# Side-chain substitutions in a nanobody against a Vibrionaceae transcriptional regulator

The target was a transcriptional regulator from Vibrionaceae, or possibly one domain of it.

Target sequence: MTLDTWLVSISNWYEAKQYDQIETLETLLYSAPNSVWGPALTDDQSKAIACWLDGCLRVFEHTKYHNTKKAYQTLQYASAKLEVAAFNSAADIDIKDWCLKRLQHLTVLSLEFCNQQQDQSTWNKKAHSLIEMHVKLMASLSWNESLNSSNTPNLMSPH

Starting nanobody, numbered sequentially rather than by an antibody scheme: ELQLVESGGGLVQAGGSLTVSCAASGRLFPMYAVGWSRQAPGKERELVAGITPADSPTYADTVKGRFTISRDNAKNTLYLQMNSLKPEDTAMYYCAASPPLDLERRVDYWGQGTQVTVSG

Modelled complex:
């Protein structure tokens, strides 16, 4: 599916205003073309990645009380795609910064979701894994960028 | 990095109309949900209208049917058409850009605001 065709399809889903048709949205999200996540920065790509993330969050909100496995898998899917985009050395720095900010928000949301579940033995293990991954990611990216800005990309710090 | 600058505010009589605009500078405007919040003196800032990257608008109940939000990604501009204005619409109107989620309240960027004053 091309980026243009995918954008038409997801726009039609929103225009139909049938927000409870979540299975159709899921099919679109998981069939999105690779160009959604860069590395090129275009107006269509910028719209597409934002629509894709909004769609992922809608699936999460729709399922979080009734299908906790799907809700968590959707957050993991979104986080995995954003991480790959943020680590792509060919990607534009503005895309990488946007992806890192969204990834931080998703990590907080994922941890909150894990802590809300009744089966804490299972969900606590997931929470610990998320924390470990987040710490490793921040150590490899923002720590070095924060300490040495002359040759390290600045993550849009307001200094 | 996204910078937001509002314009088009002013004094208008009750029942009148006004359009406020927000010019964005930066490459990422299409990536953001964008919207308008307002703050009247002595009150908390409230979301008035938002529009998602998929062009899906939402409105506060107090303005639904009177206000129309739209965006033009080619011009990096957000608009708020305000009709049937009331004195209680008097406020500083702020342009905002937030993470993608309809009604998401985390704002990454704010404008400086534009004053709208509705006289009775």
């Amino acid at each position: 599916m091309t980026l243009d065709t995918w954008l038409v399809s997801i726009s039609n889903w929103y225009e139909a205003k049938q927000y409870d048709q979540i299975e159709t949205l899921e099919t679109l999200l998981y069939s999105a073309p690779n160009s959604v996540w860069g590395p090129a920065l275009t107006d269509d790509q910028s719209k597409a990645i934002a629509c894709w993330l909004d769609g992922c969050l809608r699936v999460f909100e729709h399922t979080k009380y009734h299908n906790t496995k799907k809700a968590y898998q959707t957050l993991q899917y979104a986080s995995a795609k954003l991480e790959v985009a943020a680590f792509n050395s060919a990607a534009d720095i503005d895309i990488k910064d946007w992806c890192l900010k969204r990834l931080q928000h998703l990590t907080v949301l994922s941890l909150e979701f894990c802590n809300q579940q009744q089966d804490q033995s299972t969900w606590n293990k997931k929470a610990h894994s998320l924390i470990e991954m987040h710490v490793k990611l921040m150590a490899s990216l923002s720590w070095n960028e924060s300490l040495n800005s002359s040759n390290t990309p600045n993550l849009m710090s307001p200094h | 990095e996204l910078q937001l600058v509002e314009s088009g505010g002013g004094l208008v009589q009750a029942g009148g109309s006004l359009t406020v605009s927000c010019a964005a500078s930066g490459r990422l405007f299409p990536m953001y949900a964008v919207g308008w919040s307002r703050q009247a003196p002595g009150k908390e800032r409230e979301l008035v209208a938002g529009i998602t990257p998929a062009d899906s608008p939402t409105y506060a109940d107090t303005v639904k049917g009177r206000f129309t939000i739209s965006r033009d990604n080619a011009k990096n501009t957000l608009y708020l058409q305000m009709n049937s204005l009331k004195p209680e619409d008097t406020a500083m109107y702020y342009c905002a850009a937030s993470p993608p989620l309809d009604l998401e309240r985390r704002v990454d960027y704010w404008g400086q605001g534009t004053q709208v004053t509705v006289s009775g």

Every structure and every change in binding described here was predicted by computer, and none was measured.

## 1. Mutant R27N

Arg27, in the nanobody's CDR1, lay against target Leu41 and formed salt bridges with target Asp92 and Asp94. When it was replaced with asparagine, computed binding went down.

Asn27 still touched Leu41 and made a hydrogen bond to Asp94, but the salt bridges were gone. A neutral amide probably could not replace a positive charge beside these carboxylates. The starting design remained the parent, the best design so far and the basis for the next mutant.

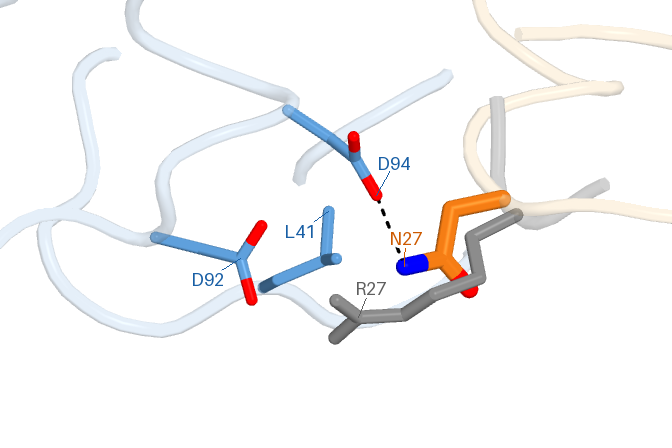
R27N, with the old side chain in gray, the new one in orange, and target Leu41, Asp92 and Asp94 in blue. The close-ups each come from a single predicted structure, whose polar contacts are dashed; the text goes by what most predictions agree on, which may be fewer bonds.

## 2. Mutant R27Q

The same salt-bridging arginine was changed to glutamine, which is one methylene longer than asparagine. Computed binding went down here too, and the parent was kept.

Gln27 retained only the contact with target Leu41. Since neither amide matched arginine, the missing charge was the likely common cause.

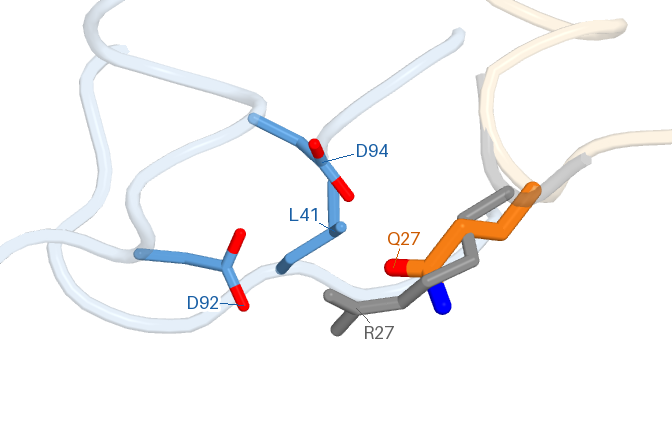
R27Q beside target Leu41, Asp92 and Asp94.

## 3. Mutant D55A

Alanine replaced Asp55 of CDR2, which formed a salt bridge with target Lys47. The substitution sent computed binding down and was not kept.

Ala55 had no stable contact with the target, and the nanobody shifted. Binder Leu101 gained contacts with target Asp54 and Arg58, and binder Tyr109 hydrogen-bonded to target Lys101, while binder Pro100 left target Trp98. The salt bridge may therefore have helped to set the nanobody's orientation.

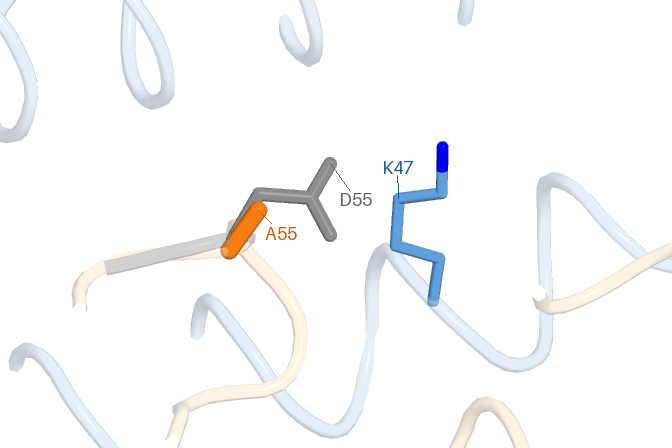
D55A beside target Lys47.

## 4. Mutant P53V

Pro53 of CDR2, which rested on Ala50 in a target helix, was changed to valine. Computed binding went up, and this mutant became the parent.

Val53 kept the Ala50 contact and also reached target Cys51 and Asp54, so its branched side chain seems to have covered the helix better than the proline ring. Changes elsewhere may have contributed. Binder Leu28 and Met31 both met target Ile95, and binder Arg105 formed a salt bridge with target Glu61, although binder Pro30 lost touch with target Ser46.

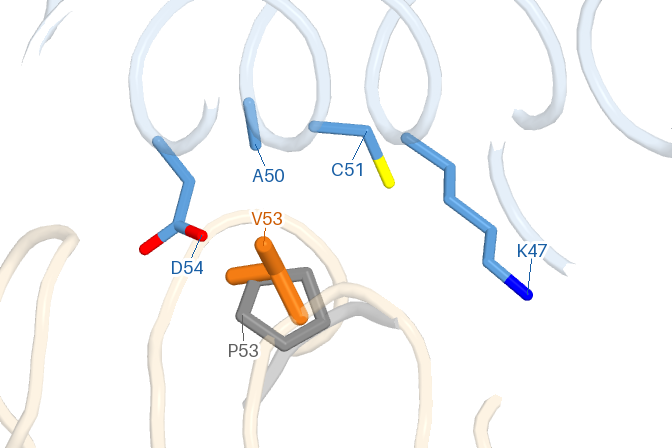
P53V with target Lys47, Ala50, Cys51 and Asp54.

## 5. Mutant Y32L

In the new parent, Tyr32 of CDR1 lay against target Trp98. With leucine in its place, computed binding went down sharply, so tyrosine stayed.

The mutant could not be placed reliably on the target, which left no new contacts to interpret. Leucine is hydrophobic but lacks a flat aromatic face, and such a face may have been needed beside the tryptophan.

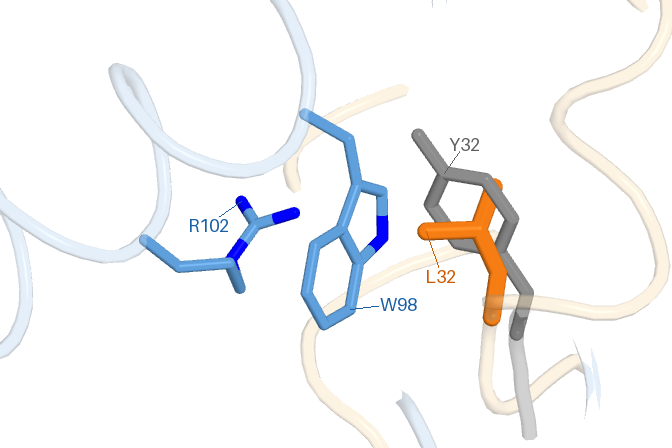
Y32L near target Trp98 and Arg102.

## 6. Mutant A54V

Binder Ala54, in CDR2, touched target Tyr14 and was enlarged to valine. Computed binding went down, leaving the parent unchanged.

Val54 kept Tyr14 and added target Cys51, and binder Pro99 reached target His105. However, binder Leu28 lost target Ile95, and the salt bridge from binder Arg105 to target Glu61 broke. The extra bulk apparently gained local contact at the expense of the fit elsewhere.

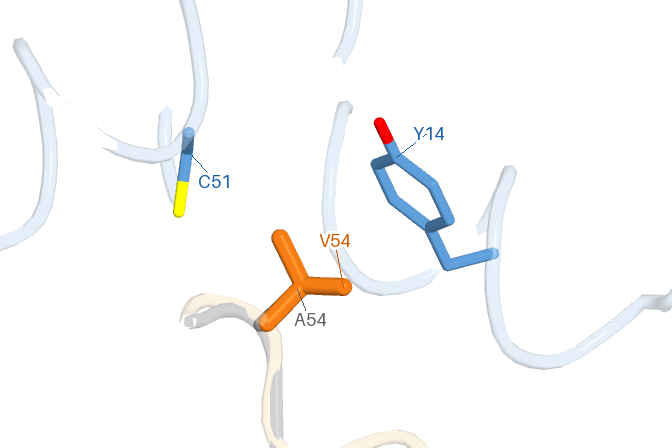
A54V with target Tyr14 and Cys51.

## 7. Mutant R27Q in the Val53 parent

Glutamine was again substituted for binder Arg27, which in this parent formed a salt bridge with target Asp92. This time computed binding went far down, and arginine was retained.

Gln27 only grazed target Asp92 and Asp94, and binder Leu28 lost its contact with target Ile95. A loss in both backgrounds strengthened the inference that this acidic patch favored a positive charge.

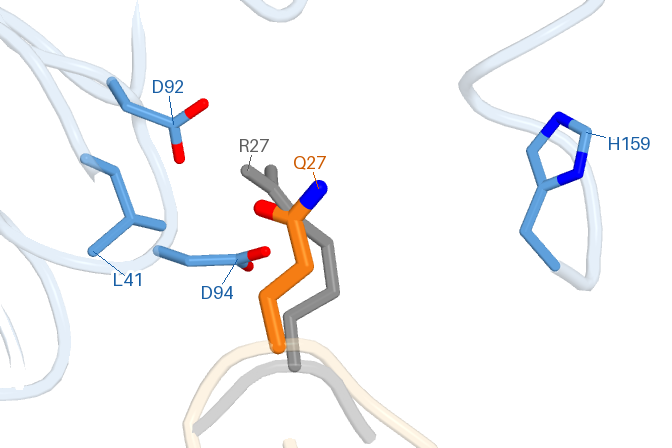
R27Q with target Leu41, Asp92, Asp94 and His159.

## 8. Mutant L101F

Leu101 of CDR3, in contact with target Arg58, was replaced with phenylalanine. The substitution moved computed binding up and was carried forward with Val53.

Phe101 lay across target Asp54, Leu57, Arg58 and Glu61, and its backbone hydrogen-bonded to Asp54. Residues three or four apart share one face of a helix. The broad ring probably covered that face, including the nonpolar stems of its charged side chains, more fully than leucine had.

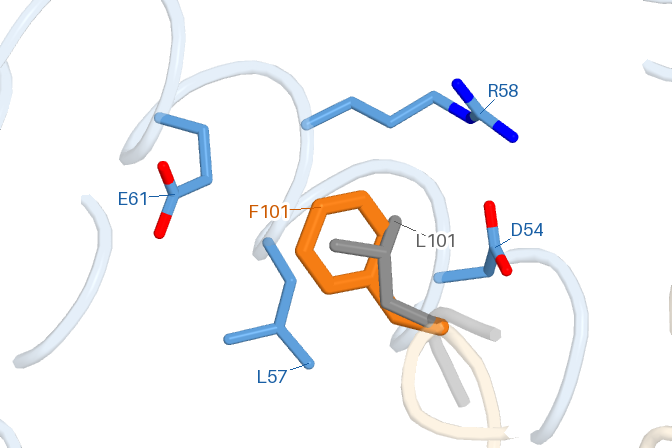
L101F against target Asp54, Leu57, Arg58 and Glu61.

## 9. Mutant P99Y

Tyrosine took the place of Pro99, a CDR3 residue that sat against target Arg102. Computed binding went down steeply, and the mutant was set aside.

Tyr99 touched target Ala50, Leu53, Leu57 and Arg102 and hydrogen-bonded to the target backbone at Ala50, Leu53 and Asp54. Its neighbors fared worse: binder Pro100 lost target Ala50 and Trp98, and binder Phe101 lost its backbone hydrogen bond. The large ring likely made its own contacts by displacing the adjoining part of the loop.

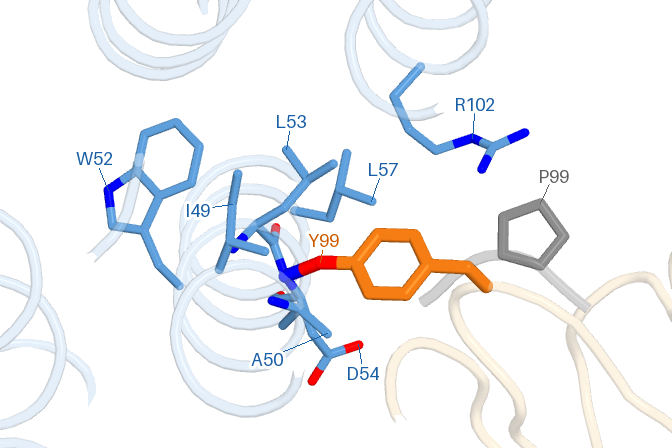
P99Y among target residues including Ala50, Leu53, Asp54, Leu57 and Arg102.

## 10. Mutant F101W

Binder Phe101, which spanned target Asp54, Leu57, Arg58 and Glu61, was enlarged to tryptophan. This took computed binding far down, so phenylalanine stayed.

Trp101 kept the backbone hydrogen bond and the contacts with Asp54 and Arg58, but lost Leu57 and Glu61. Binder Met31 also parted from target Ile95. With both leucine and tryptophan predicted to be inferior, the site seemed to favor the particular size and shape of a phenyl ring.

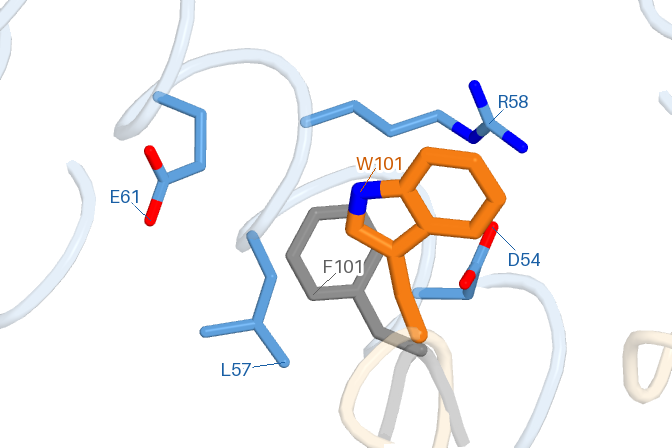
F101W against target Asp54, Leu57, Arg58 and Glu61.

## 11. Mutant P99Q

Binder Pro99, the neighbor of target Arg102, was changed to a flexible, polar glutamine. Computed binding went down by a wide margin, and the parent stood.

Gln99 moved onto target Trp98, which binder Tyr32 and Pro100 no longer touched, and binder Phe101 lost its backbone hydrogen bond. New salt bridges, from binder Asp102 to target Arg58 and from binder Arg105 to target Asp54, did not compensate. Proline restricts the backbone and may have held CDR3 in a shape that served the surrounding residues.

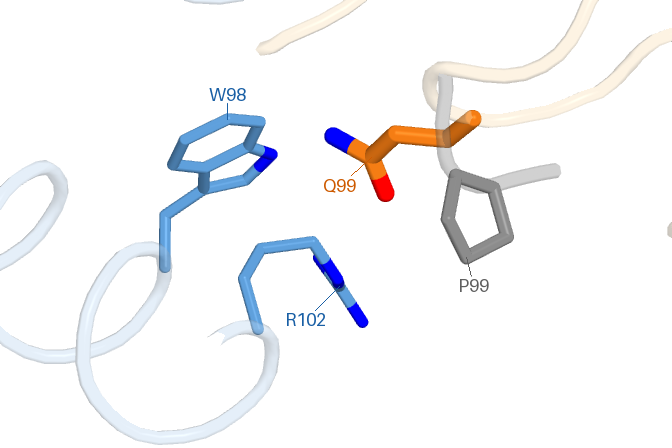
P99Q near target Trp98 and Arg102.

## 12. Mutant R106D

Arg106 of CDR3 touched target His105 and lay close to another positive charge, target Arg102. Aspartate reversed the charge on the binder side. Computed binding went down sharply, and arginine was kept.

Asp106 made only marginal contact with His105 and formed no salt bridge with Arg102. Removing a repulsion might have been expected to help, but the short side chain perhaps lacked the necessary reach. The contacts did not fully explain so large a loss.

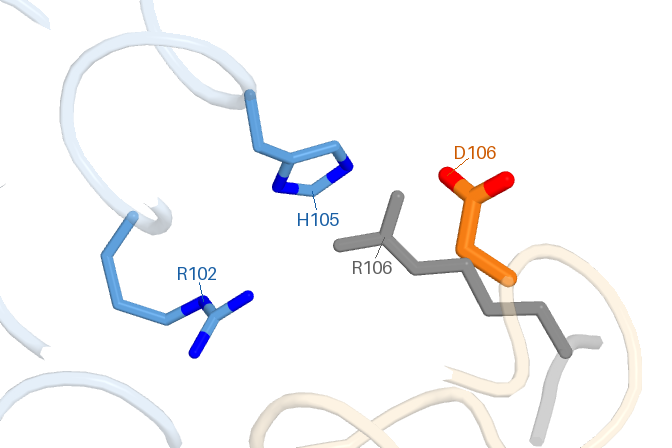
R106D near target Arg102 and His105.

## 13. Mutant Y32D

Aspartate was substituted for binder Tyr32, which rested against target Trp98. Computed binding went far down, and the parent was retained.

The prediction gave no dependable arrangement of the complex. A small, charged group was plausibly a poor partner for the indole, since it offers little nonpolar surface and is costly to remove from water.

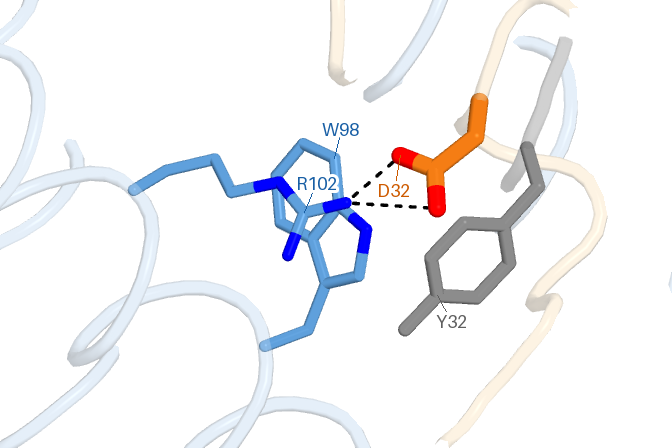
Y32D near target Trp98 and Arg102.

## 14. Mutant Y32V

The same binder tyrosine beside target Trp98 was changed to valine, which is small, branched and nonpolar. Again computed binding went down heavily, and the substitution was dropped.

The nanobody's position on the target was once more uncertain. Leucine, aspartate and valine differ in size and polarity, but all lack tyrosine's ring and hydroxyl. The ring was the likelier requirement, although these mutants did not separate the two.

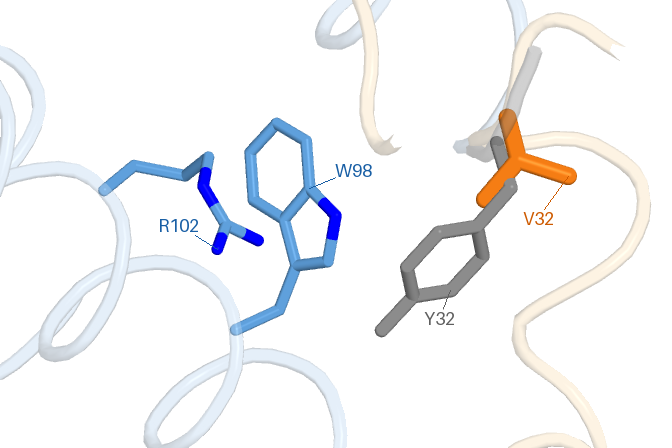
Y32V near target Trp98 and Arg102.

## 15. Mutant D102E

Asp102 of CDR3 only brushed target His105 and was lengthened to glutamate. Computed binding went up, and Glu102 joined Val53 and Phe101 in the parent.

Glu102 settled against His105. Because the charge was unchanged, the gain probably came from the reach provided by one extra methylene.

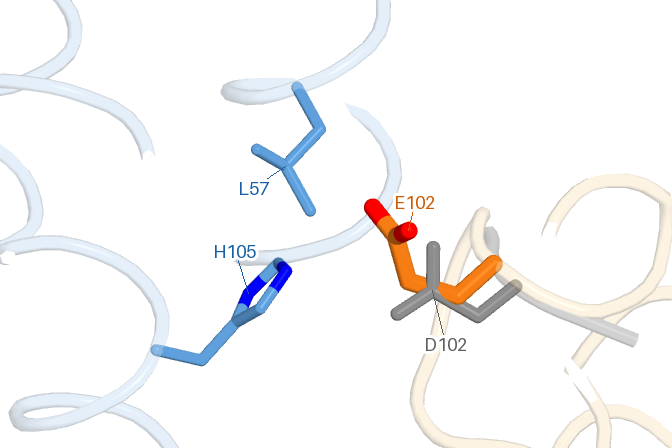
D102E with target Leu57 and His105.

## 16. Mutant E102R

Binder Glu102, now touching target His105, was replaced with the longer, positively charged arginine. The change drove computed binding far down, so glutamate stayed.

The new arginine found no lasting partner, and binder Val53 and Phe101 both lost their packing against target Asp54. Added contacts, from binder Arg27 to target Leu41 and from binder Met31 to target Ile49, did not offset this. Length seemed useful only up to a point, and the reversed charge may also have been unfavorable.

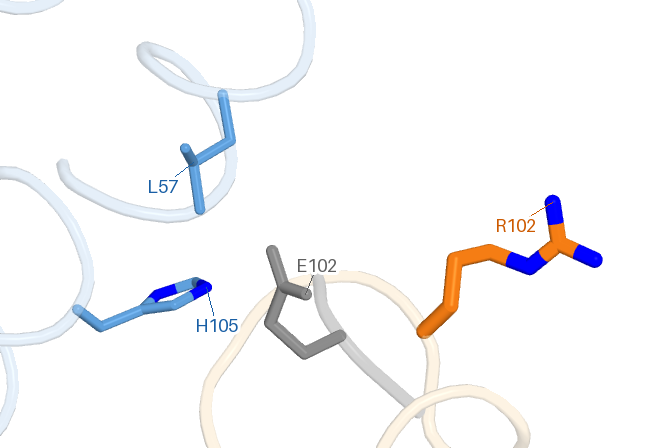
E102R with target Leu57 and His105.

## 17. Mutant P99W

Tryptophan replaced binder Pro99 at its contact with target Arg102. Computed binding went down greatly, and proline was retained.

Trp99 touched target Leu53, Trp98 and Arg102, but binder Tyr32, Pro100 and Phe101 lost target Trp98, Ala50 and Glu61, respectively. Like tyrosine and glutamine, it disturbed its neighbors, which suggested that this position needed proline's compactness, its rigidity, or both.

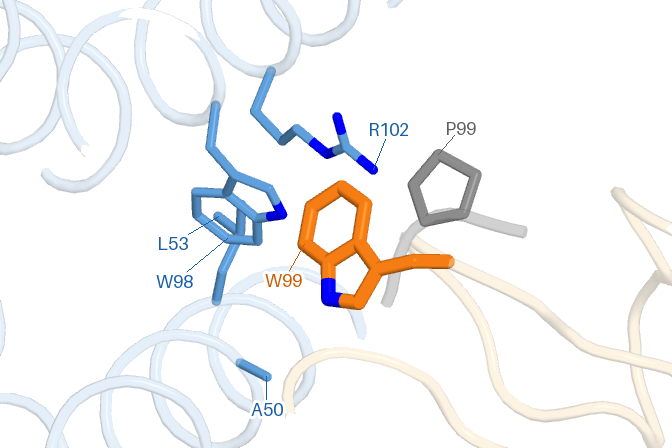
P99W among target Ala50, Leu53, Trp98 and Arg102.

## 18. Mutant T52Y

Thr52 of CDR2, in glancing contact with target Asp54, was changed to tyrosine. Relative to the parent, computed binding went far down, and the substitution was not kept.

Tyr52 made no consistent contact with the target. Elsewhere, binder Arg106 gained a hydrogen bond to target His105 and was no longer close to target Arg102. These changes looked favorable, so the contacts did not explain the result.

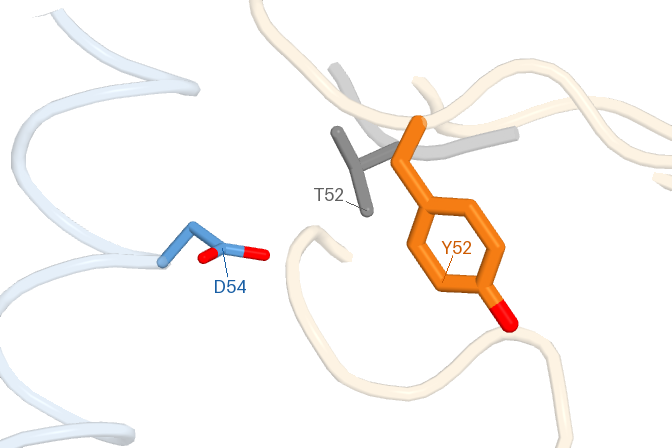
T52Y near target Asp54.

## The best design

The best design overall was mutant 15, which carried P53V, L101F and D102E. Its computed binding was far above that of the starting nanobody, and its interface was predicted with confidence.

Final sequence: ELQLVESGGGLVQAGGSLTVSCAASGRLFPMYAVGWSRQAPGKERELVAGITVADSPTYADTVKGRFTISRDNAKNTLYLQMNSLKPEDTAMYYCAASPPFELERRVDYWGQGTQVTVSG

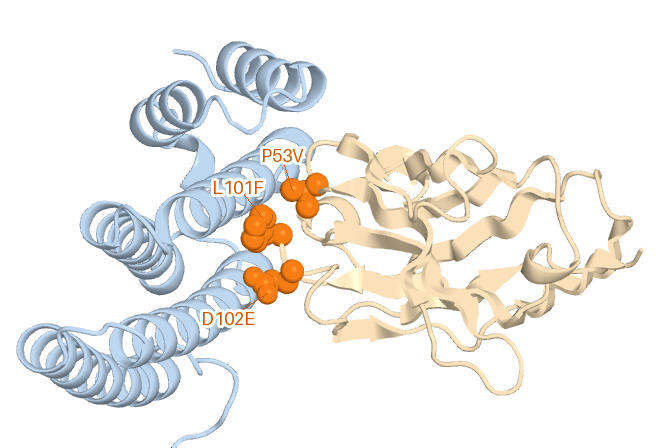
The whole final complex, with the target in pale blue, the nanobody in pale orange, and the side chains changed by P53V, L101F and D102E as orange spheres.

## What this target wants from a binder

The predictions favored well-fitted nonpolar side chains along the target helix from Ala50 to Glu61, with valine at binder position 53 and phenylalanine at 101. Binder Pro100, which was never varied, linked that helix to target Trp98. Beside Trp98 the predictions favored tyrosine at binder position 32, and at 99 a compact proline that left the neighboring contacts intact.

Around this core, they favored charged binder residues with enough reach: Arg27 for target Asp92 and Asp94, Asp55 for target Lys47, and Glu102 for target His105. Binder Arg106 was preferred to aspartate despite the like charge nearby.

The changes to avoid, according to the predictions, were neutralizing binder position 27 or 55, reversing the charge at 102 or 106, removing the ring at 32, adding bulk at 52, 54 or 99, and going beyond phenylalanine in size at 101. Extra contacts at one position tended to raise computed binding only when the rest of the interface stayed largely in place.